The target was the bacterial replication terminator protein.

Target sequence: MPRIQELPLNFANLATMDNGKVDKLLKFHLQRIATDLLARPGDDSSRKVTIEFSFKPIMGSEGECEGVKAEIEAKSKIPVYRTKTYEMRVVNNGMLFNQDFPDAIDQPSLLPSEDEETEDHAN

Starting minibinder sequence: SRLSVKIKIIFKILDDDGDSEYEMKYELEANAETPEEAAEEIEEAFEEFMDEFMEALEEFLESRS

This is the structural model for those sequences.
């Protein structure tokens, strides 16, 4: 029957800590970054992984440190997905934009004024 | 393709209310080919920084007593 033993805090022992949760969190965030790099190979913005170790001292009755309560957090940041900025005209009951000219709020419409709808289609 | 990843390691000492009283931050940029390679760079940074943090923790606790 194995005895309960103390483990030193090092990266090797983090892999099994909390039933492997620390290892899973780190791998999850690194994989998230790898997936984004493959999805956006032209975006050379930096991606980030942050690992935070928080230690709260446990103080004895004579003011000595008896130990610490420790918690580990991991998070990651990938570049924000944004559309182009579109300038839109506000008209009766709506907003209008030009797909090909995002900065075209002051340009006249290039389309004839048409009251007819084309055949319905899903966009 | 290569992973260009910033690695940030934060060690915090908390007060009784859970607010940070002291922080040590270490940041480097890794150019790894795989997530496993990036994890190895994190391990190396952690080991290097742990010794500095243990010294800061001792000094912090002495200043409170």
């Amino acid at each position: 029957m194995p005895r309960i033993q103390e483990l030193p805090l090092n990266f090797a022992n983090l892999a099994t800590m909390d039933n492997g949760k620390v290892d899973k969190l780190l791998k999850f965030h690194l994989q998230r970054i790898a997936t984004d790099l493959l999805a956006r190979p032209g975006d050379d913005s930096s991606r980030k992984v942050t690992i935070e170790f928080s230690f709260k001292p446990i103080m004895g009755s004579e003011g000595e440190c008896e130990g610490v309560k420790a918690e580990i957090e991991a998070k990651s940041k990938i570049p924000v997905y944004r559309t182009k900025t579109y300038e839109m005209r506000v008209v009766n009951n709506g907003m209008l934009f030009n797909q090909d000219f995002p900065d075209a709020i002051d340009q006249p419409s290039l389309l004839p004024s048409e009251d007819e709808e084309t055949e319905d289609h899903a966009n | 393709s290569r992973l260009s990843v910033k690695i940030k390691i934060i060690f915090k000492i908390l007060d009784d209310d859970g607010d940070s009283e002291y922080e040590m931050k270490y940041e480097l940029e890794a150019n790894a080919e795989t997530p496993e390679e990036a994890a190895e760079e994190i391990e190396e940074a952690f080991e290097e920084f742990m010794d500095e943090f243990m010294e800061a923790l001792e000094e912090f606790l002495e200043s409170r007593s």

Nothing was measured in the laboratory: all structures and effects on binding described here are a model's predictions.

## Step 1: Positions 11 and 35

The binder received leucine in place of Phe11, a strand residue lying against the target's Phe53 and Phe55, and phenylalanine in place of Pro35, a helix residue touching target Leu30. The variant ranked worse than the starting design, which remained the current lead. Leucine kept the aromatic partners, but the new phenylalanine found no stable contact, and binder Leu3 lost target Ala34. Either change could have loosened the nonpolar fit.

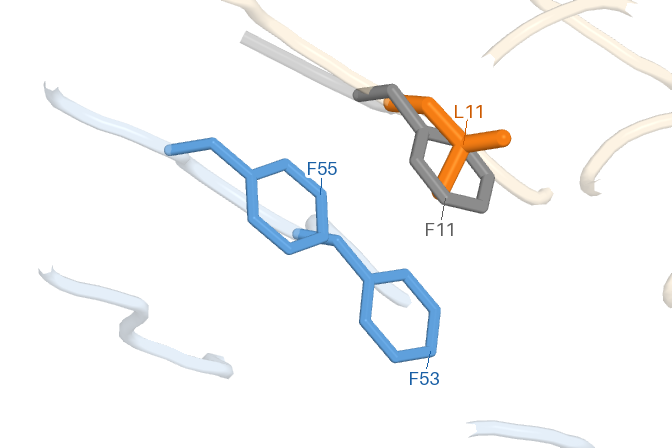
Leucine in place of binder Phe11 beside target Phe53 and Phe55, with the old side chain gray, the new one orange and target residues blue. Each close-up shows one of several predicted models, with close polar atoms joined by dashes; only those that persist from model to model count as bonds in the text.

## Step 2: Positions 42 and 43

Two binder helix residues were shortened, with valine in place of Ile42 and aspartate in place of Glu43. Both originals touched target Phe11, and the isoleucine also reached target Leu30. This pair ranked worse and was dropped. Contact with target Phe11 survived, but valine fell short of Leu30. Elsewhere, binder Leu3 lost target Ala34, and binder Glu47 lost its hydrogen bond to the target's Phe11 backbone. These losses may have outweighed a new salt bridge from binder Glu27 to target Lys48.

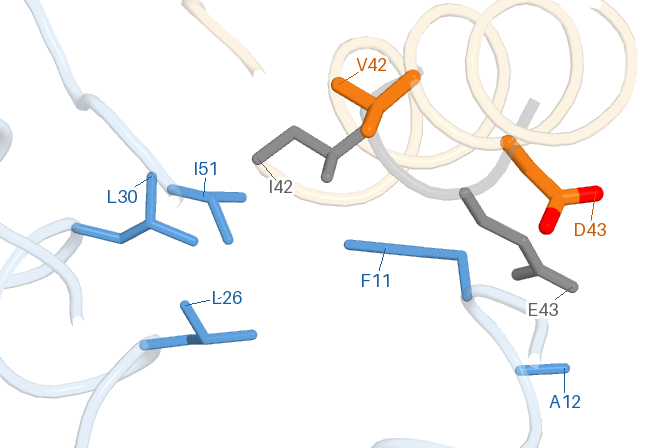
Valine and aspartate in place of binder Ile42 and Glu43, near target Phe11, Leu26, Leu30 and Ile51.

## Step 3: Positions 12 and 61

This step put tyrosine in place of binder Lys12 and proline in place of Leu61. The lysine formed a salt bridge with target Glu52 and backbone hydrogen bonds with target Phe53 and Phe55, while the helical leucine rested against target Pro57 and Cys65. The result ranked far worse than the current lead and could not be placed reliably on the target. Proline tends to break helices and tyrosine cannot form a salt bridge, so both were plausible causes.

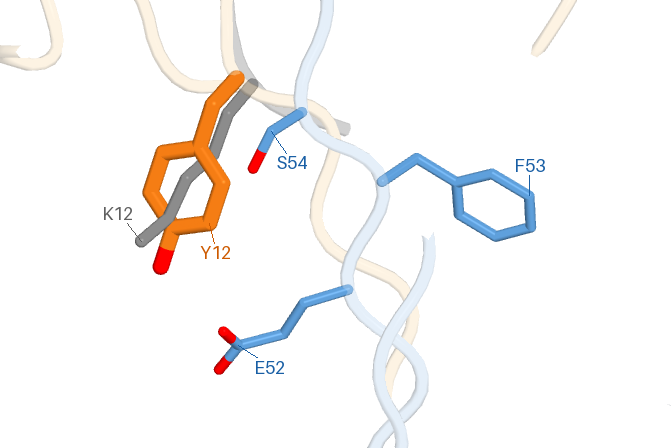
Tyrosine in place of binder Lys12, with target Glu52, Phe53 and Ser54.

## Step 4: Positions 10 and 14

The binder strand took lysine in place of Ile10 and phenylalanine in place of Leu14. Besides pairing with the target backbone, the isoleucine lay across target Thr50 and Glu52, and the leucine across target Ser54 and Lys56. Ranking far worse, the variant was discarded. No dependable binding arrangement emerged to show why, although losing a branched, strand-favoring isoleucine may have undermined the pairing.

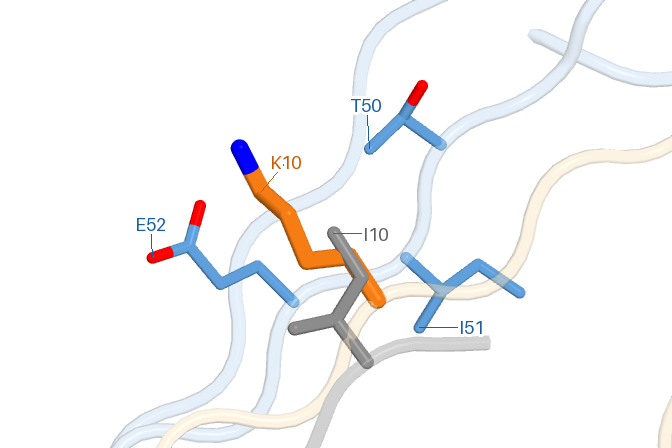
Lysine in place of binder Ile10, with target Thr50, Ile51 and Glu52.

## Step 5: Positions 9 and 61

Proline in place of binder Ile9, which touched target Phe53, was combined with glutamine in place of Leu61, the neighbor of target Pro57 and Cys65. The design ranked far worse than the current lead, and its position on the target was uncertain. Proline lacks a backbone amide hydrogen and probably distorted the strand, while glutamine brought a polar group to a nonpolar patch. Their effects could not be separated.

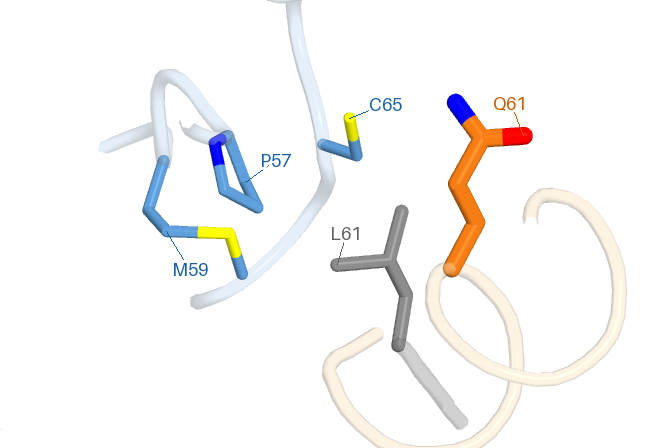
Glutamine in place of binder Leu61, with the variant laid onto the earlier design's pose beside target Pro57, Met59 and Cys65.

## Step 6: Positions 2 and 15

The binder changes were methionine in place of Arg2, a strand residue that grazed target Leu37, and tyrosine in place of Asp15, a loop residue in marginal contact with target Lys56. Together they ranked far worse and were not kept. The modelled complex was unreliable, and the faint original contacts did not explain so large a drop.

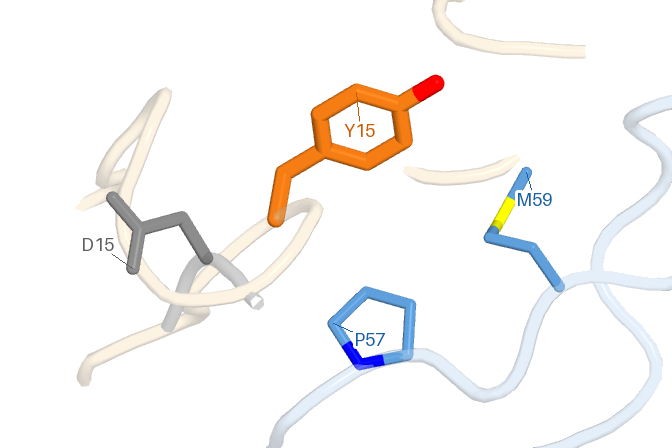
Tyrosine in place of binder Asp15, with target Pro57 and Met59.

## Step 7: Position 39

A single change put methionine in place of Ala39 in the binder helix, where alanine only brushed target Phe11 and Leu30. The variant ranked far better and became the current lead. Methionine settled against target Phe11, Leu26 and Leu30, and binder Leu3 gained contact with target Ile33. The long, flexible side chain probably filled a hydrophobic space that alanine had left open.

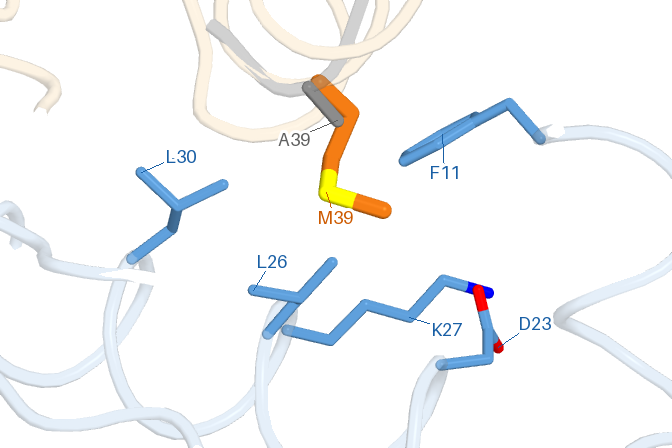
Methionine in place of binder Ala39, among target Phe11, Asp23, Leu26, Lys27 and Leu30.

## Step 8: Positions 2 and 12

Next came tyrosine in place of binder Arg2, which skimmed target Leu37, and glutamate in place of Lys12, the salt-bridge partner of target Glu52. Against the current lead, this ranked worse. Tyrosine made no lasting contact. Glutamate preserved the backbone pairing and hydrogen-bonded to target Ser54, but set a negative charge beside target Glu52. Turning attraction into repulsion was a likely cost, though that change was not tested alone.

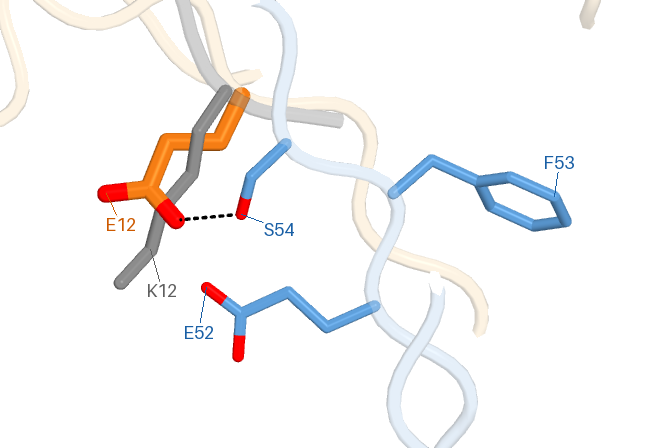
Glutamate in place of binder Lys12, with target Glu52, Phe53 and Ser54.

## Step 9: Positions 38 and 53

The binder helix received isoleucine in place of Ala38, which touched target Leu30, and valine in place of Phe53, which met target Phe55. The combination ranked worse and was set aside. Isoleucine still touched target Leu30, but valine hardly reached target Phe55. Binder Pro35 also lost target Leu30, and binder Leu3 lost target Ile33. Crowding at one site, a gap at the other, or both may have been responsible.

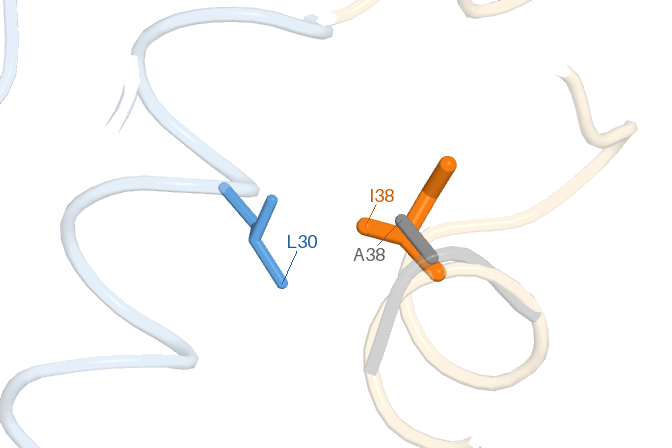
Isoleucine in place of binder Ala38, beside target Leu30.

## Step 10: Positions 16 and 61

Glutamate in place of binder Asp16, a loop residue with a backbone hydrogen bond to target Lys56, accompanied isoleucine in place of Leu61, which touched target Pro57 and Cys65. The design ranked about the same, so the current lead stood. The hydrogen bond persisted, and isoleucine retained target Cys65 but not Pro57. Both changes preserved side-chain character, which probably limited their effect.

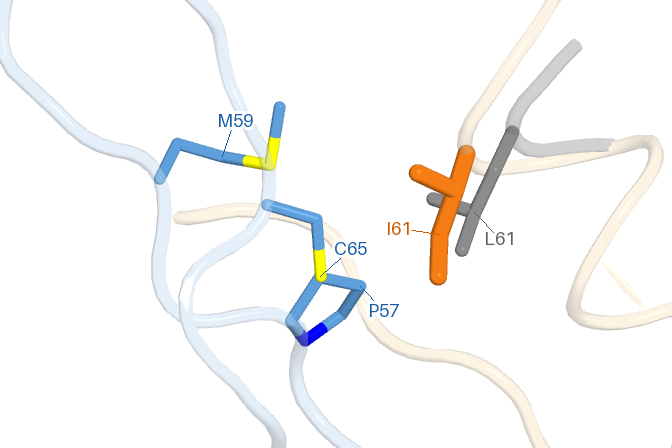
Isoleucine in place of binder Leu61, with target Pro57, Met59 and Cys65.

## Step 11: Positions 6 and 43

This variant carried isoleucine in place of binder Lys6 and serine in place of Glu43. The lysine lay along target Lys48 and made backbone hydrogen bonds with target Arg47 and Val49, while the glutamate touched target Phe11. It ranked roughly level with the current lead and was not adopted. All these contacts remained, suggesting that they needed neither charge.

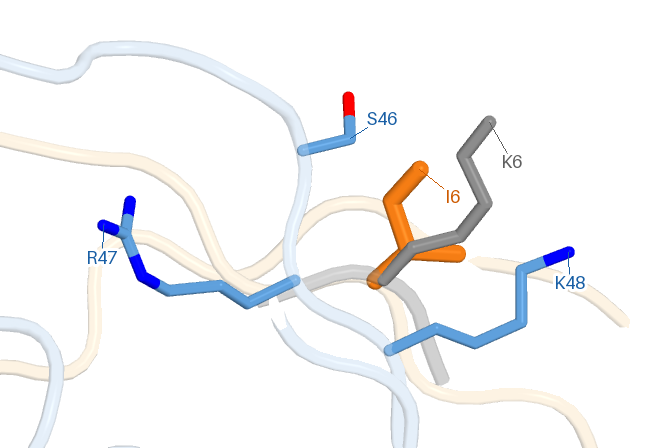
Isoleucine in place of binder Lys6, with target Ser46, Arg47 and Lys48.

## Step 12: Positions 4 and 43

Arginine in place of binder Ser4, a strand residue at the fringe of target Leu37 and Arg47, was paired with aspartate in place of Glu43, next to target Phe11. The ranking hardly moved, and the current lead was retained. Arginine stayed peripheral and aspartate kept its contact, although binder Leu3 lost target Leu37 and binder Glu47 lost its hydrogen bond to target Phe11. Tolerance of aspartate here pointed to valine as the likelier liability in step 2.

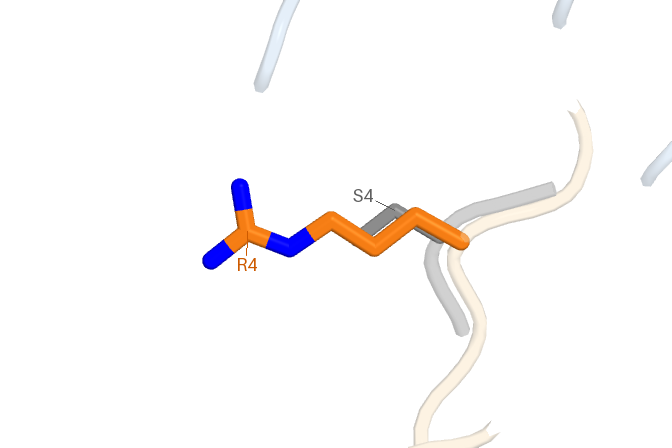
Arginine in place of binder Ser4, with no target residue close enough to be drawn.

## Step 13: Positions 9 and 64

The binder took leucine in place of Ile9, which touched target Phe53 from the strand, and isoleucine in place of Arg64, which had no consistent partner at the helix end. This design ranked better, and both changes were carried forward with Met39 as the current lead. Leucine contacted target Ile51 instead of Phe53, while isoleucine lay against target Pro57 and Met59. Extending the hydrophobic interface was a plausible benefit, but neither change could be credited separately.

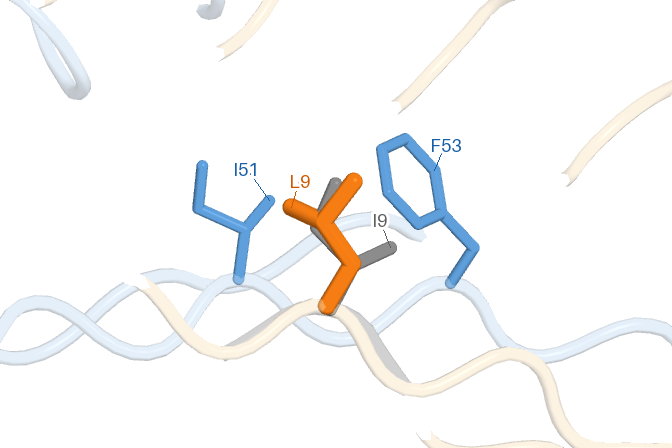
Leucine in place of binder Ile9, with target Ile51 and Phe53.

## Step 14: Position 46

Methionine was tried in place of binder Phe46, a helix residue nestled among target Asn10, Phe11, Leu14 and Phe53. It ranked far worse and was rejected. Methionine held only target Phe11 and Phe53. Binder Met39 lost target Phe11 and Lys27, and binder Glu47 lost its hydrogen bond, although binder Leu61 gained target Val68. The broad, rigid ring apparently filled this site and steadied its neighbors in a way that a flexible chain could not.

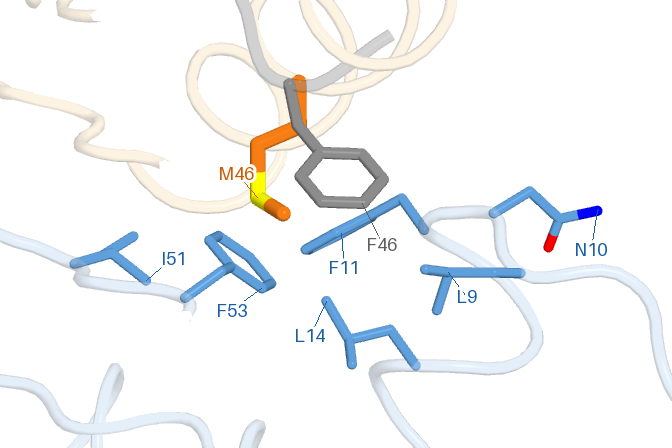
Methionine in place of binder Phe46, among target Leu9, Asn10, Phe11, Leu14, Ile51 and Phe53.

## Step 15: Positions 8 and 61

Glutamate in place of binder Lys8 was combined with isoleucine in place of Leu61. The lysine touched target Thr50 and paired with the backbone of target Val49 and Ile51; the leucine met target Pro57 and Cys65. The variant ranked about even with the current lead and was not kept. Those contacts persisted, and glutamate added a salt bridge to target Lys48 and a hydrogen bond to target Thr50. Competition from water may have left these polar additions with little net value.

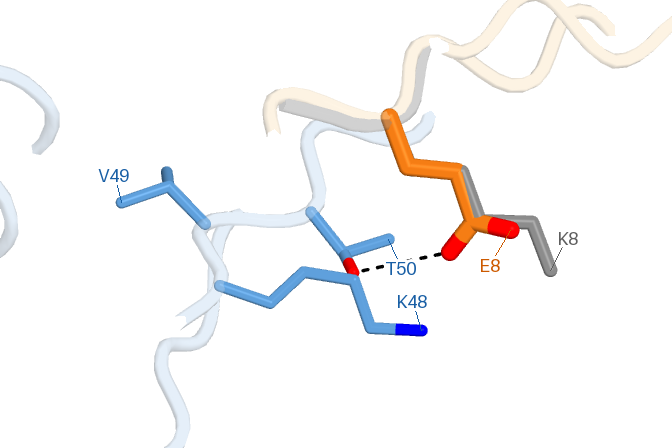
Glutamate in place of binder Lys8, with target Lys48, Val49 and Thr50.

## Step 16: Position 16

Glutamate in place of binder Asp16 was now tested alone, at the loop's backbone hydrogen bond to target Lys56. It ranked about the same, leaving the current lead unchanged. The bond was retained and seemed insensitive to the extra side-chain length.

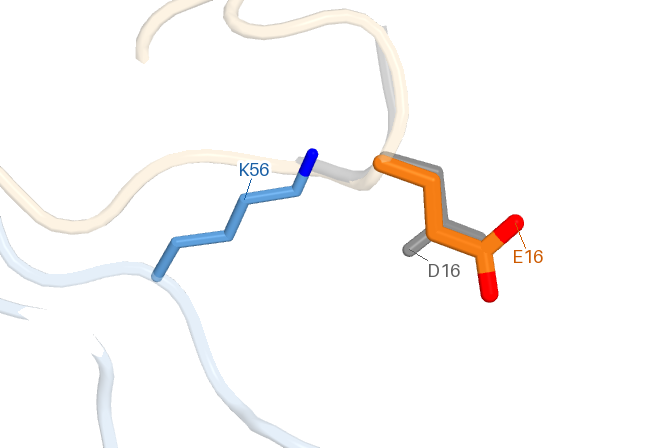
Glutamate in place of binder Asp16, beside target Lys56.

## Step 17: Position 43

The only change was serine in place of binder Glu43, which leaned on target Phe11. The two designs ranked much alike, and glutamate stayed. Serine still touched the ring, implying that this contact required neither length nor charge.

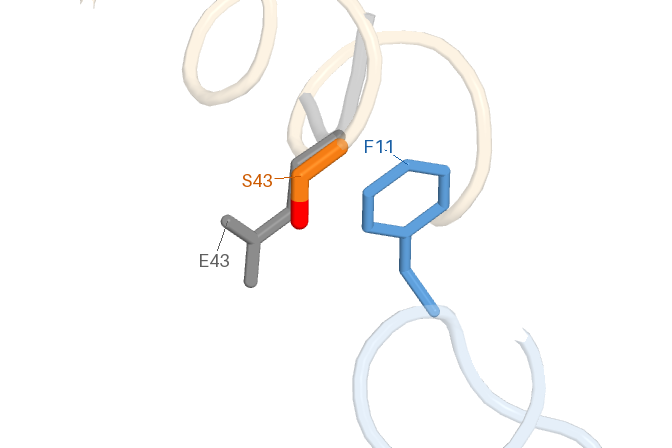
Serine in place of binder Glu43, beside target Phe11.

## Step 18: Position 5

The binder strand received serine in place of Val5, which sat against target Ile33 and Lys48. This ranked worse than the current lead. Serine gave up those partners and touched target Arg47 instead. A small polar group was probably a poor substitute for valine against an isoleucine and the hydrocarbon stem of a lysine.

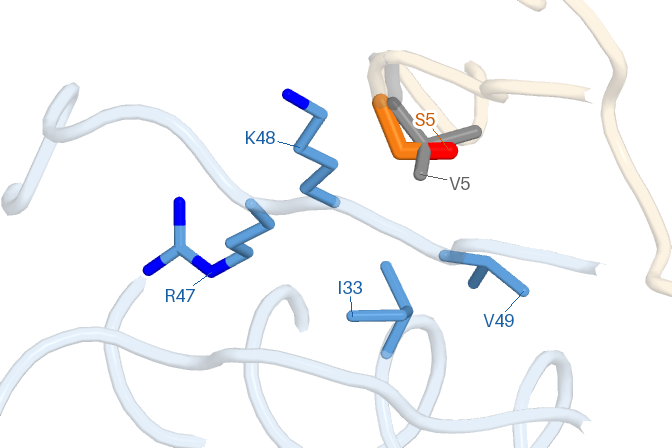
Serine in place of binder Val5, with target Ile33, Arg47, Lys48 and Val49.

## Step 19: Positions 10 and 61

Histidine in place of binder Ile10, which covered target Thr50 and Glu52, came with phenylalanine in place of Leu61, which touched target Pro57 and Cys65. The pair ranked far worse and was discarded. Histidine kept the backbone pairing and hydrogen-bonded to target Glu52 but lost target Thr50, while phenylalanine kept leucine's partners. As in step 4, removing isoleucine may have been costly, though the modest contact differences did not fully explain the drop.

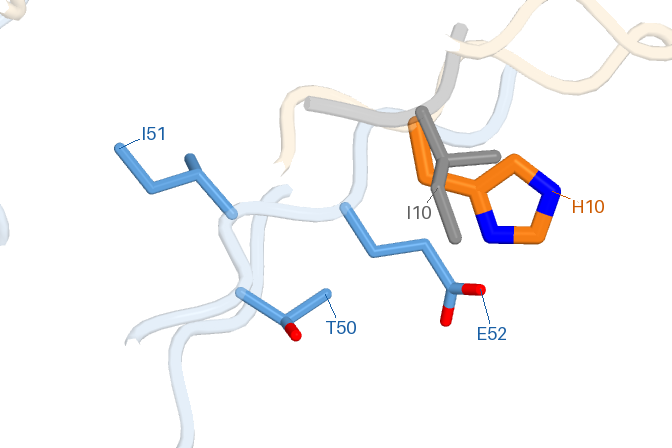
Histidine in place of binder Ile10, with target Thr50, Ile51 and Glu52.

## The resulting design

The best design came from step 13 and ranked far better than the start, with a confidently predicted interface. It carried leucine in place of Ile9, methionine in place of Ala39 and isoleucine in place of Arg64.

Final sequence: SRLSVKIKLIFKILDDDGDSEYEMKYELEANAETPEEAMEEIEEAFEEFMDEFMEALEEFLESIS

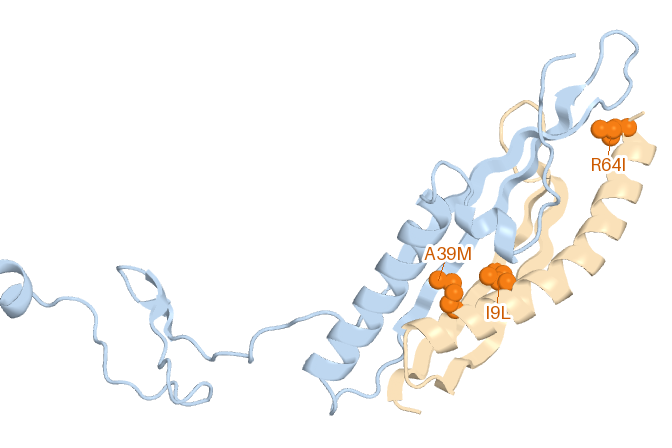
The whole final complex, with the target pale blue, the binder pale orange and side chains that differ from the start as orange spheres.

## What the predictions favored

The predictions favored a binder strand paired with the target backbone from Arg47 to Phe55, alongside a helix covering the target's hydrophobic surface. Single changes gave the clearest preferences: a long nonpolar side chain at binder position 39 to reach target Phe11, Leu26 and Leu30; an aromatic ring at 46 against target Phe11, Leu14 and Phe53; and nonpolar valine at 5 beside target Ile33.

Paired changes gave more tentative support to isoleucine at binder position 10, a positive charge at 12 opposite target Glu52, large hydrophobic residues at 42 and 53, and aliphatic residues at 9, 61 and 64. Binder positions 4, 6, 8, 16 and 43 tolerated the changes tried, and added polar contacts at 8 brought no evident gain in predicted binding.

The predictions argued against proline within the pairing strand or late in the helix, a negative charge facing target Glu52, and smaller or more polar side chains at the hydrophobic anchors.